The target was a type II toxin-antitoxin system RelE/ParE family toxin from Oxalobacteraceae: MNIIWTNAARDDVLEIRAYLKRYQSPAFVKKVTEQIRDEAGSLKDWPSKGTYVPELEELQLDQYRELLAGQHRIIFERASEAFYIHIVCHTSRDLEALLRRRLLADA

The starting antibody Fv, numbered sequentially along each chain, was: VH: QVQLQQSGPRLVRPSQTLSLTCAISGDSVSKAGVLWSWIRQSPSRGLEWLGRTMYASKWSNDYAVSVKSRITVNPDTSRNQFTLQLNSVTPEDTALYYCARKRLRLFPPPGYKSYWGQGTLVTVSS VL: QSALTQPASVSGSPGQSITISCTGTSSDMGDSAVISWYQQHPDKAPKVLLYEVSNRPSGVSSRFSGSKSGNTASLTISGLQAEDQADYHCSSVTINNPLVFGGGTKLTVL

All structures and effects on binding were computed, not measured.

Step 1 made heavy-chain p.Ser57Pro + p.Leu106His. Ser57, in CDR-H2, had hydrogen-bonded through its backbone to target Gln60, while Leu106, in CDR-H3, lay among target Tyr64, His86, Ile87, Leu99 and Leu103. Predicted binding was far weaker, with no reliable pose. Proline lacks a backbone NH, and polar histidine probably suited the largely hydrophobic pocket poorly, so either could have been responsible.

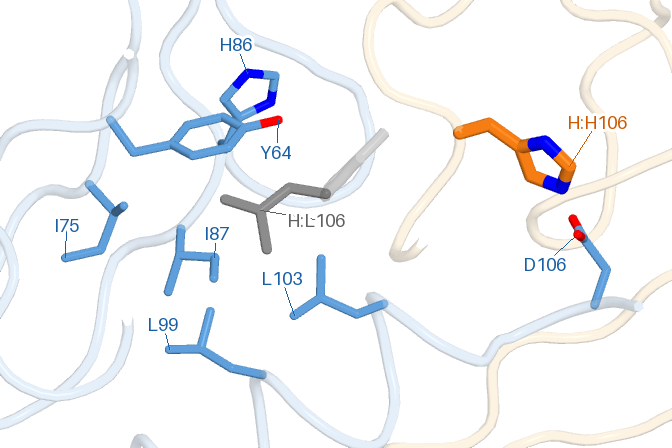
Heavy-chain p.Leu106His overlaid on the parent pose, with the old side chain gray, the new one orange and target residues, including Tyr64, His86 and Leu103, blue. Dashes in these pictures mark polar contacts in a single prediction; a bond that most other predictions lack is treated as absent in the text.

Step 2 combined heavy-chain p.Leu106Trp + light-chain p.Val34Glu. Leu106 occupied that same pocket, and Val34, in CDR-L1, rested against target Arg101 and Ala105. The variant ranked far lower and could not be placed confidently. Tryptophan may have overfilled the pocket, or glutamate may have buried a charge.

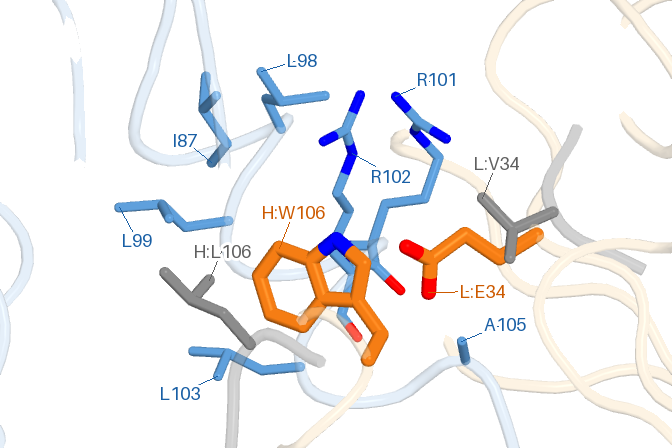
Heavy-chain p.Leu106Trp + light-chain p.Val34Glu overlaid on the parent pose, near target Ile87, Arg101, Leu103 and Ala105.

Step 3 introduced heavy-chain p.Ala56Ser + light-chain p.Asn97Thr. Ala56, in CDR-H2, touched target Leu59; Asn97, in CDR-L3, had no consistent partner. The pair was predicted to weaken binding, and the pose was uncertain. A hydroxyl beside nonpolar Leu59 was one possible cost, though neither edit was isolated.

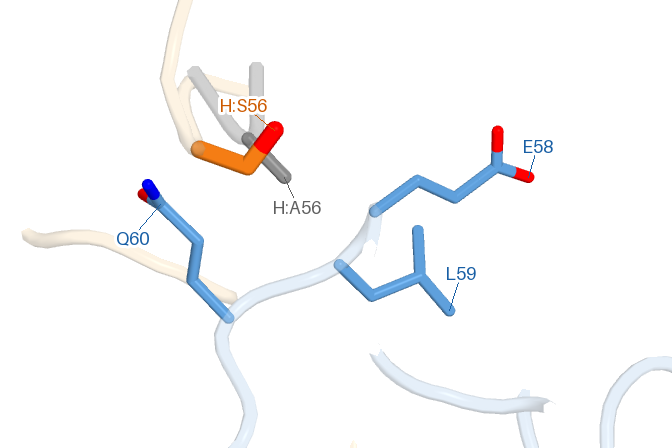
Heavy-chain p.Ala56Ser beside target Glu58, Leu59 and Gln60.

Step 4 made light-chain p.Val93Leu in CDR-L3, where valine contacted target Arg101 and Ala105. Predicted binding was stronger, and this became the parent sequence. Leu93 met target Arg100, Leu104 and Ala105. Light-chain Asn97 gained a backbone hydrogen bond to target Arg100, while heavy-chain Ser114 lost its bond to target Ala107. A longer side chain, branching farther from the backbone, probably fitted the target's C-terminal segment better.

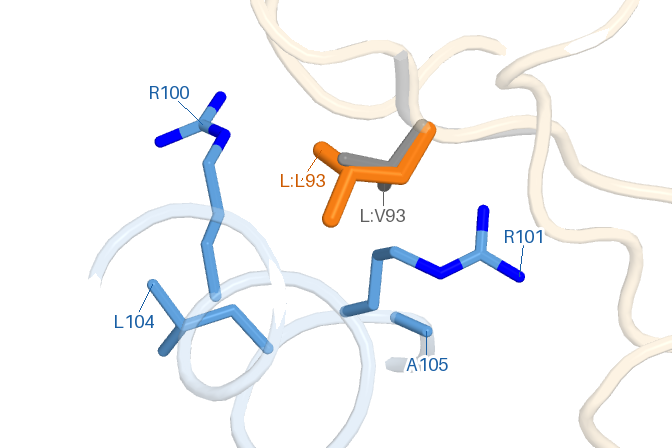
Light-chain p.Val93Leu, with the earlier binder overlaid on the new pose, among target Arg100, Arg101, Leu104 and Ala105.

Step 5 paired heavy-chain p.Ser57Lys + light-chain p.Ser32Asp. Ser57 now only grazed target Glu58 and Gln60, and the backbone of Ser32, in CDR-L1, bonded to target Arg101. The variant ranked higher, and both edits were kept. Lys57 lay against Gln60 and made a backbone hydrogen bond to it, Asp32 hardly reached Arg101, and heavy-chain Leu106 lost contact with target Leu99. Both new charges complemented their surroundings, which may have helped, although neither formed a salt bridge here.

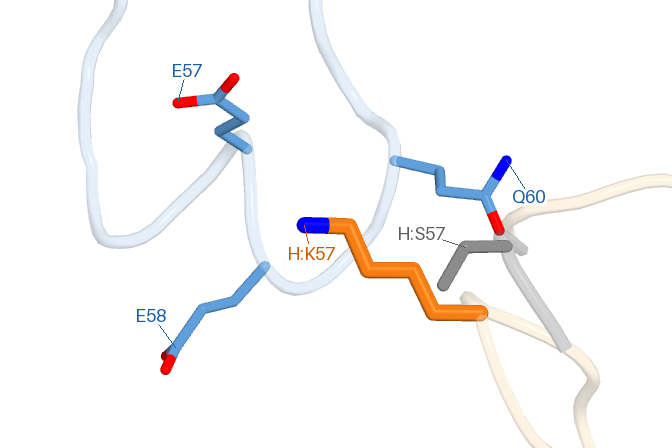
Heavy-chain p.Ser57Lys near target Glu57, Glu58 and Gln60.

Step 6 made heavy-chain p.Leu104Thr + p.Leu106Ile in CDR-H3. Leu104 sat against target Leu61 and Leu103, and Leu106 filled its pocket, its backbone bonded to target Tyr64. By the model, the variant was far less likely to bind, and no dependable pose emerged. Threonine offered less hydrophobic surface, and branching next to the backbone at either position may have distorted the loop.

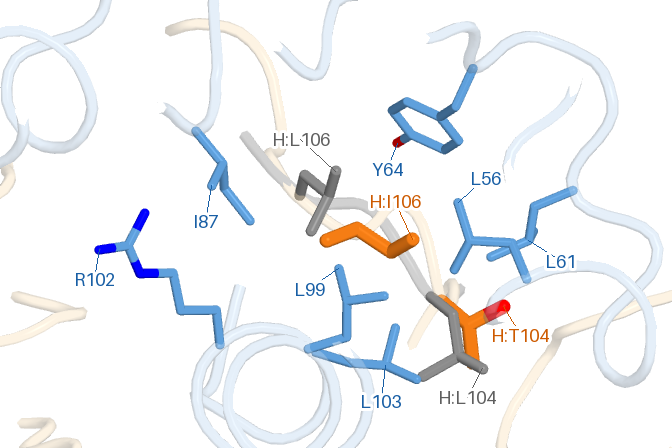
Heavy-chain p.Leu104Thr + p.Leu106Ile with target Leu61, Tyr64, Ile87 and Leu103.

Step 7 tested heavy-chain p.Ala56Gly, removing the methyl group beside target Leu59. It ranked lower than the parent sequence. Gly56 formed a backbone hydrogen bond to target Gln60, and heavy-chain Met54, Lys57 and Leu106 picked up target Leu59, Glu57 and Leu99, respectively. These gains left the decline unexplained.

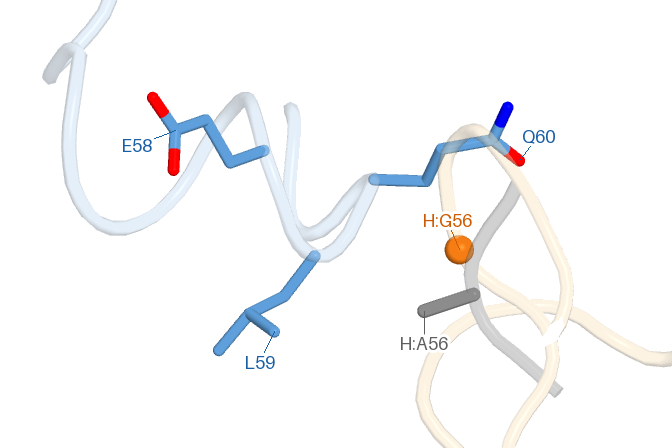
Heavy-chain p.Ala56Gly beside target Glu58, Leu59 and Gln60.

Step 8 combined heavy-chain p.Leu104Phe + p.Phe107Leu in CDR-H3. Leu104 touched target Leu61 and Leu103, and Phe107 touched target Thr6 and His86. Predicted binding weakened sharply, leaving the pose unresolved. An aromatic ring at 104 may have crowded the target leucines, but its effect was not separated from that of Leu107.

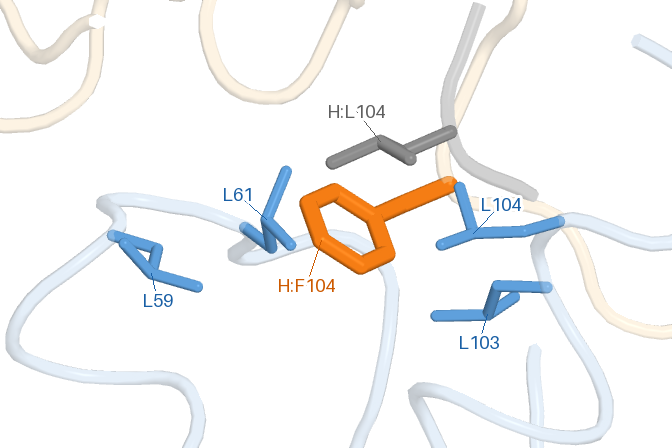
Heavy-chain p.Leu104Phe among target Leu59, Leu61, Leu103 and Leu104.

Step 9 made heavy-chain p.Ala56His, again at the contact with target Leu59. This edit was predicted to weaken binding greatly. No trustworthy pose was obtained; the site probably lacked room for an imidazole ring.

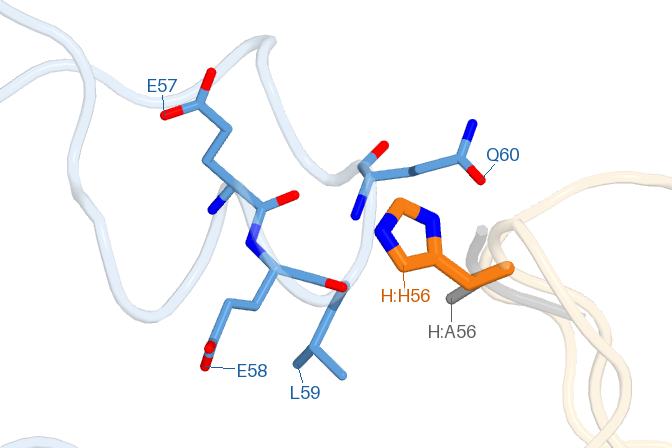
Heavy-chain p.Ala56His overlaid on the parent pose, beside target Glu57, Glu58, Leu59 and Gln60.

Step 10 introduced heavy-chain p.Leu104Tyr + light-chain p.Leu93Ser. The former leucine contacted target Leu61 and Leu103, the latter target Arg100, Leu104 and Ala105. The variant ranked far lower, and its placement was unreliable. Tyrosine may have been too bulky, as suspected for phenylalanine, while serine may have left a gap.

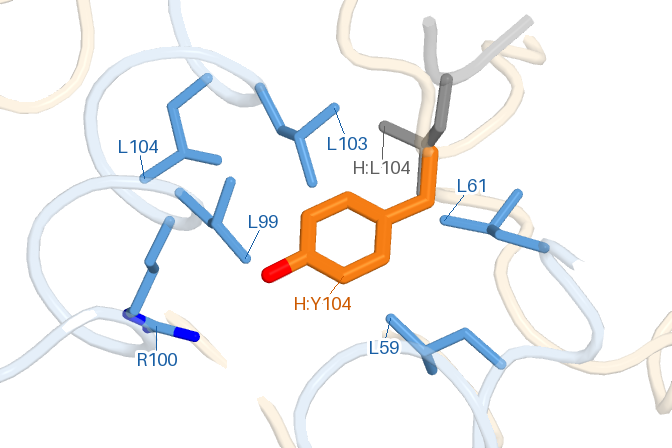
Heavy-chain p.Leu104Tyr near target Leu59, Leu61, Leu103 and Leu104.

Step 11 made light-chain p.Leu93Met + p.Leu99Lys in CDR-L3. Leu93 met target Arg100, Leu104 and Ala105, and Leu99 supported the target's terminal Asp106 and Ala107. Binding became much less likely, by the model, and no clear pose was found. Despite the nearby carboxylates, burying lysine was plausibly costly, though methionine could also have contributed.

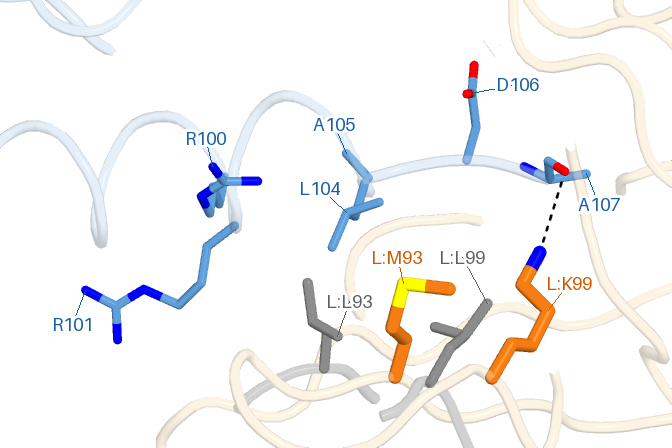
Light-chain p.Leu93Met + p.Leu99Lys with target Arg100, Leu104, Asp106 and Ala107.

Step 12 tested light-chain p.Asp28Asn at a CDR-L1 position without a lasting target contact. Predicted binding was essentially unchanged, and the parent sequence stayed. Asn28 also found no steady partner, suggesting that this charge mattered little.

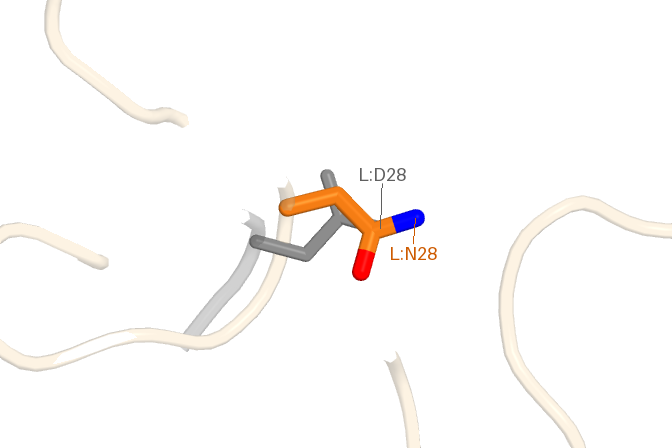
Light-chain p.Asp28Asn, with no target residue close enough to draw.

Step 13 combined heavy-chain p.Arg103Ser + p.Phe107Gly in CDR-H3. Arg103 had no regular target partner, whereas Phe107 leaned on target Thr6 and His86. The pair was predicted to strengthen binding and entered the parent sequence. Ser103 remained unengaged, and Gly107 only brushed His86. Elsewhere, heavy-chain Lys57 formed a salt bridge with target Glu58, Leu106 regained target Leu99, and Tyr112 hydrogen-bonded to target Asp106. One or both smaller residues may have let the loop settle more favorably.

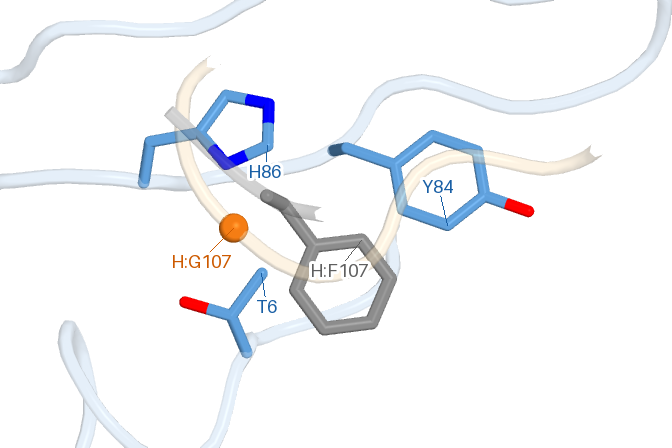
Heavy-chain p.Phe107Gly near target Thr6, Tyr84 and His86.

Step 14 made light-chain p.Met29Ile + p.Leu93Asn. Met29, in CDR-L1, lacked a stable contact, and Leu93 touched target Arg100, Leu104 and Ala105. The variant ranked about level and was not retained. Asn93 kept Ala105 and hydrogen-bonded to the backbone of target Arg101. Light-chain Asp32 and Val34 gained packing against target Arg101 and Arg102, but hydrogen bonds to target Arg100 and Asp106 were lost. These changes apparently balanced, suggesting that position 93 need not be hydrophobic.

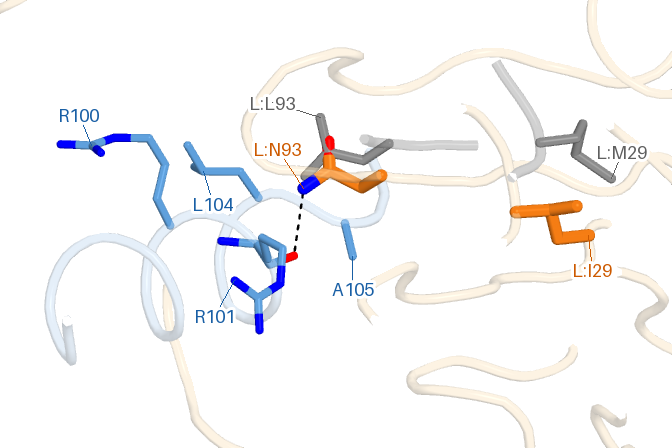
Light-chain p.Met29Ile + p.Leu93Asn with target Arg100, Arg101, Leu104 and Ala105.

Step 15 paired heavy-chain p.Ala56Gly + light-chain p.Pro98Asp. Ala56 contacted target Leu59, and Pro98, in CDR-L3, skimmed target Arg100. Predicted binding was stronger, and both edits were carried forward. Gly56 only grazed target Glu58, Leu59 and Gln60, and Asp98 had no steady partner. Heavy-chain Arg52 and Met54 gained target Leu104 and Leu59, respectively, while heavy-chain Ala32 lost Gln60. Heavy-chain Lys57 exchanged its Glu58 salt bridge and Gln60 hydrogen bond for a backbone-to-backbone bond with Glu58. Because glycine alone had ranked lower in step 7, the gain may have depended on Asp98, the intervening CDR-H3 edits, or both.

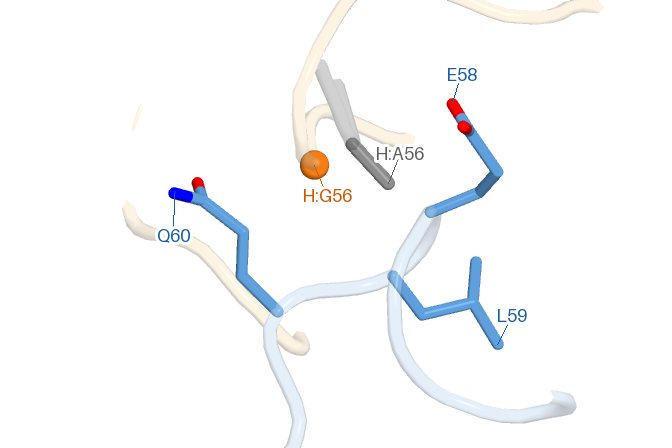
Heavy-chain p.Ala56Gly with target Glu58, Leu59 and Gln60.

This was the best design, with a confidently predicted interface, and it ranked far higher than the start. It carried heavy-chain p.Ala56Gly + p.Ser57Lys + p.Arg103Ser + p.Phe107Gly and light-chain p.Ser32Asp + p.Val93Leu + p.Pro98Asp.

Its sequence was: VH: QVQLQQSGPRLVRPSQTLSLTCAISGDSVSKAGVLWSWIRQSPSRGLEWLGRTMYGKKWSNDYAVSVKSRITVNPDTSRNQFTLQLNSVTPEDTALYYCARKSLRLGPPPGYKSYWGQGTLVTVSS VL: QSALTQPASVSGSPGQSITISCTGTSSDMGDDAVISWYQQHPDKAPKVLLYEVSNRPSGVSSRFSGSKSGNTASLTISGLQAEDQADYHCSSLTINNDLVFGGGTKLTVL

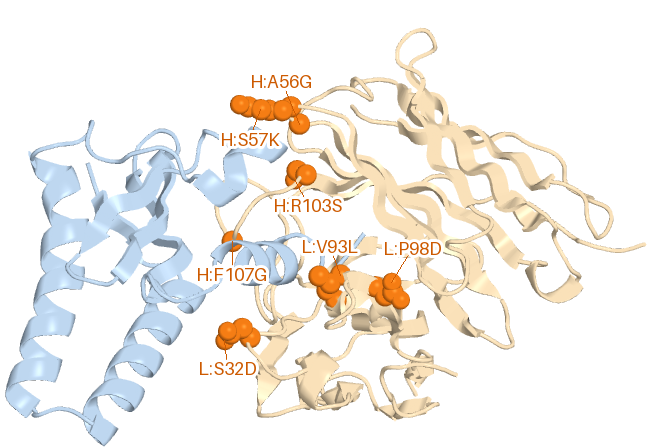
The final complex, with the target pale blue, the binder pale orange and side chains differing from the start as orange spheres.

Overall, the predictions favored leucines at heavy-chain 104 and 106, against the hydrophobic surface around target Leu61, Tyr64 and Leu103. They also favored enclosing the target's C-terminal tail, with light-chain Leu99 against it and a medium-sized residue, leucine or possibly asparagine, at light-chain 93. Heavy-chain Lys102 and light-chain Tyr38, neither of them edited, supplied polar contacts to that tail. Heavy-chain 56 suited alanine or glycine, depending on context, and heavy-chain 107 needed no aromatic ring.

Complementary charges completed the final model: heavy-chain Lys57 and Arg105 paired with target Glu57 and Glu77, and light-chain Asp32 and Glu52 with target Arg93 and Arg102, although none was tested alone. The predictions disfavored histidine at heavy-chain 56. On evidence from paired edits only, they also argued against aromatic, polar or beta-branched replacements at heavy-chain 104 and 106, and against lysine at light-chain 99.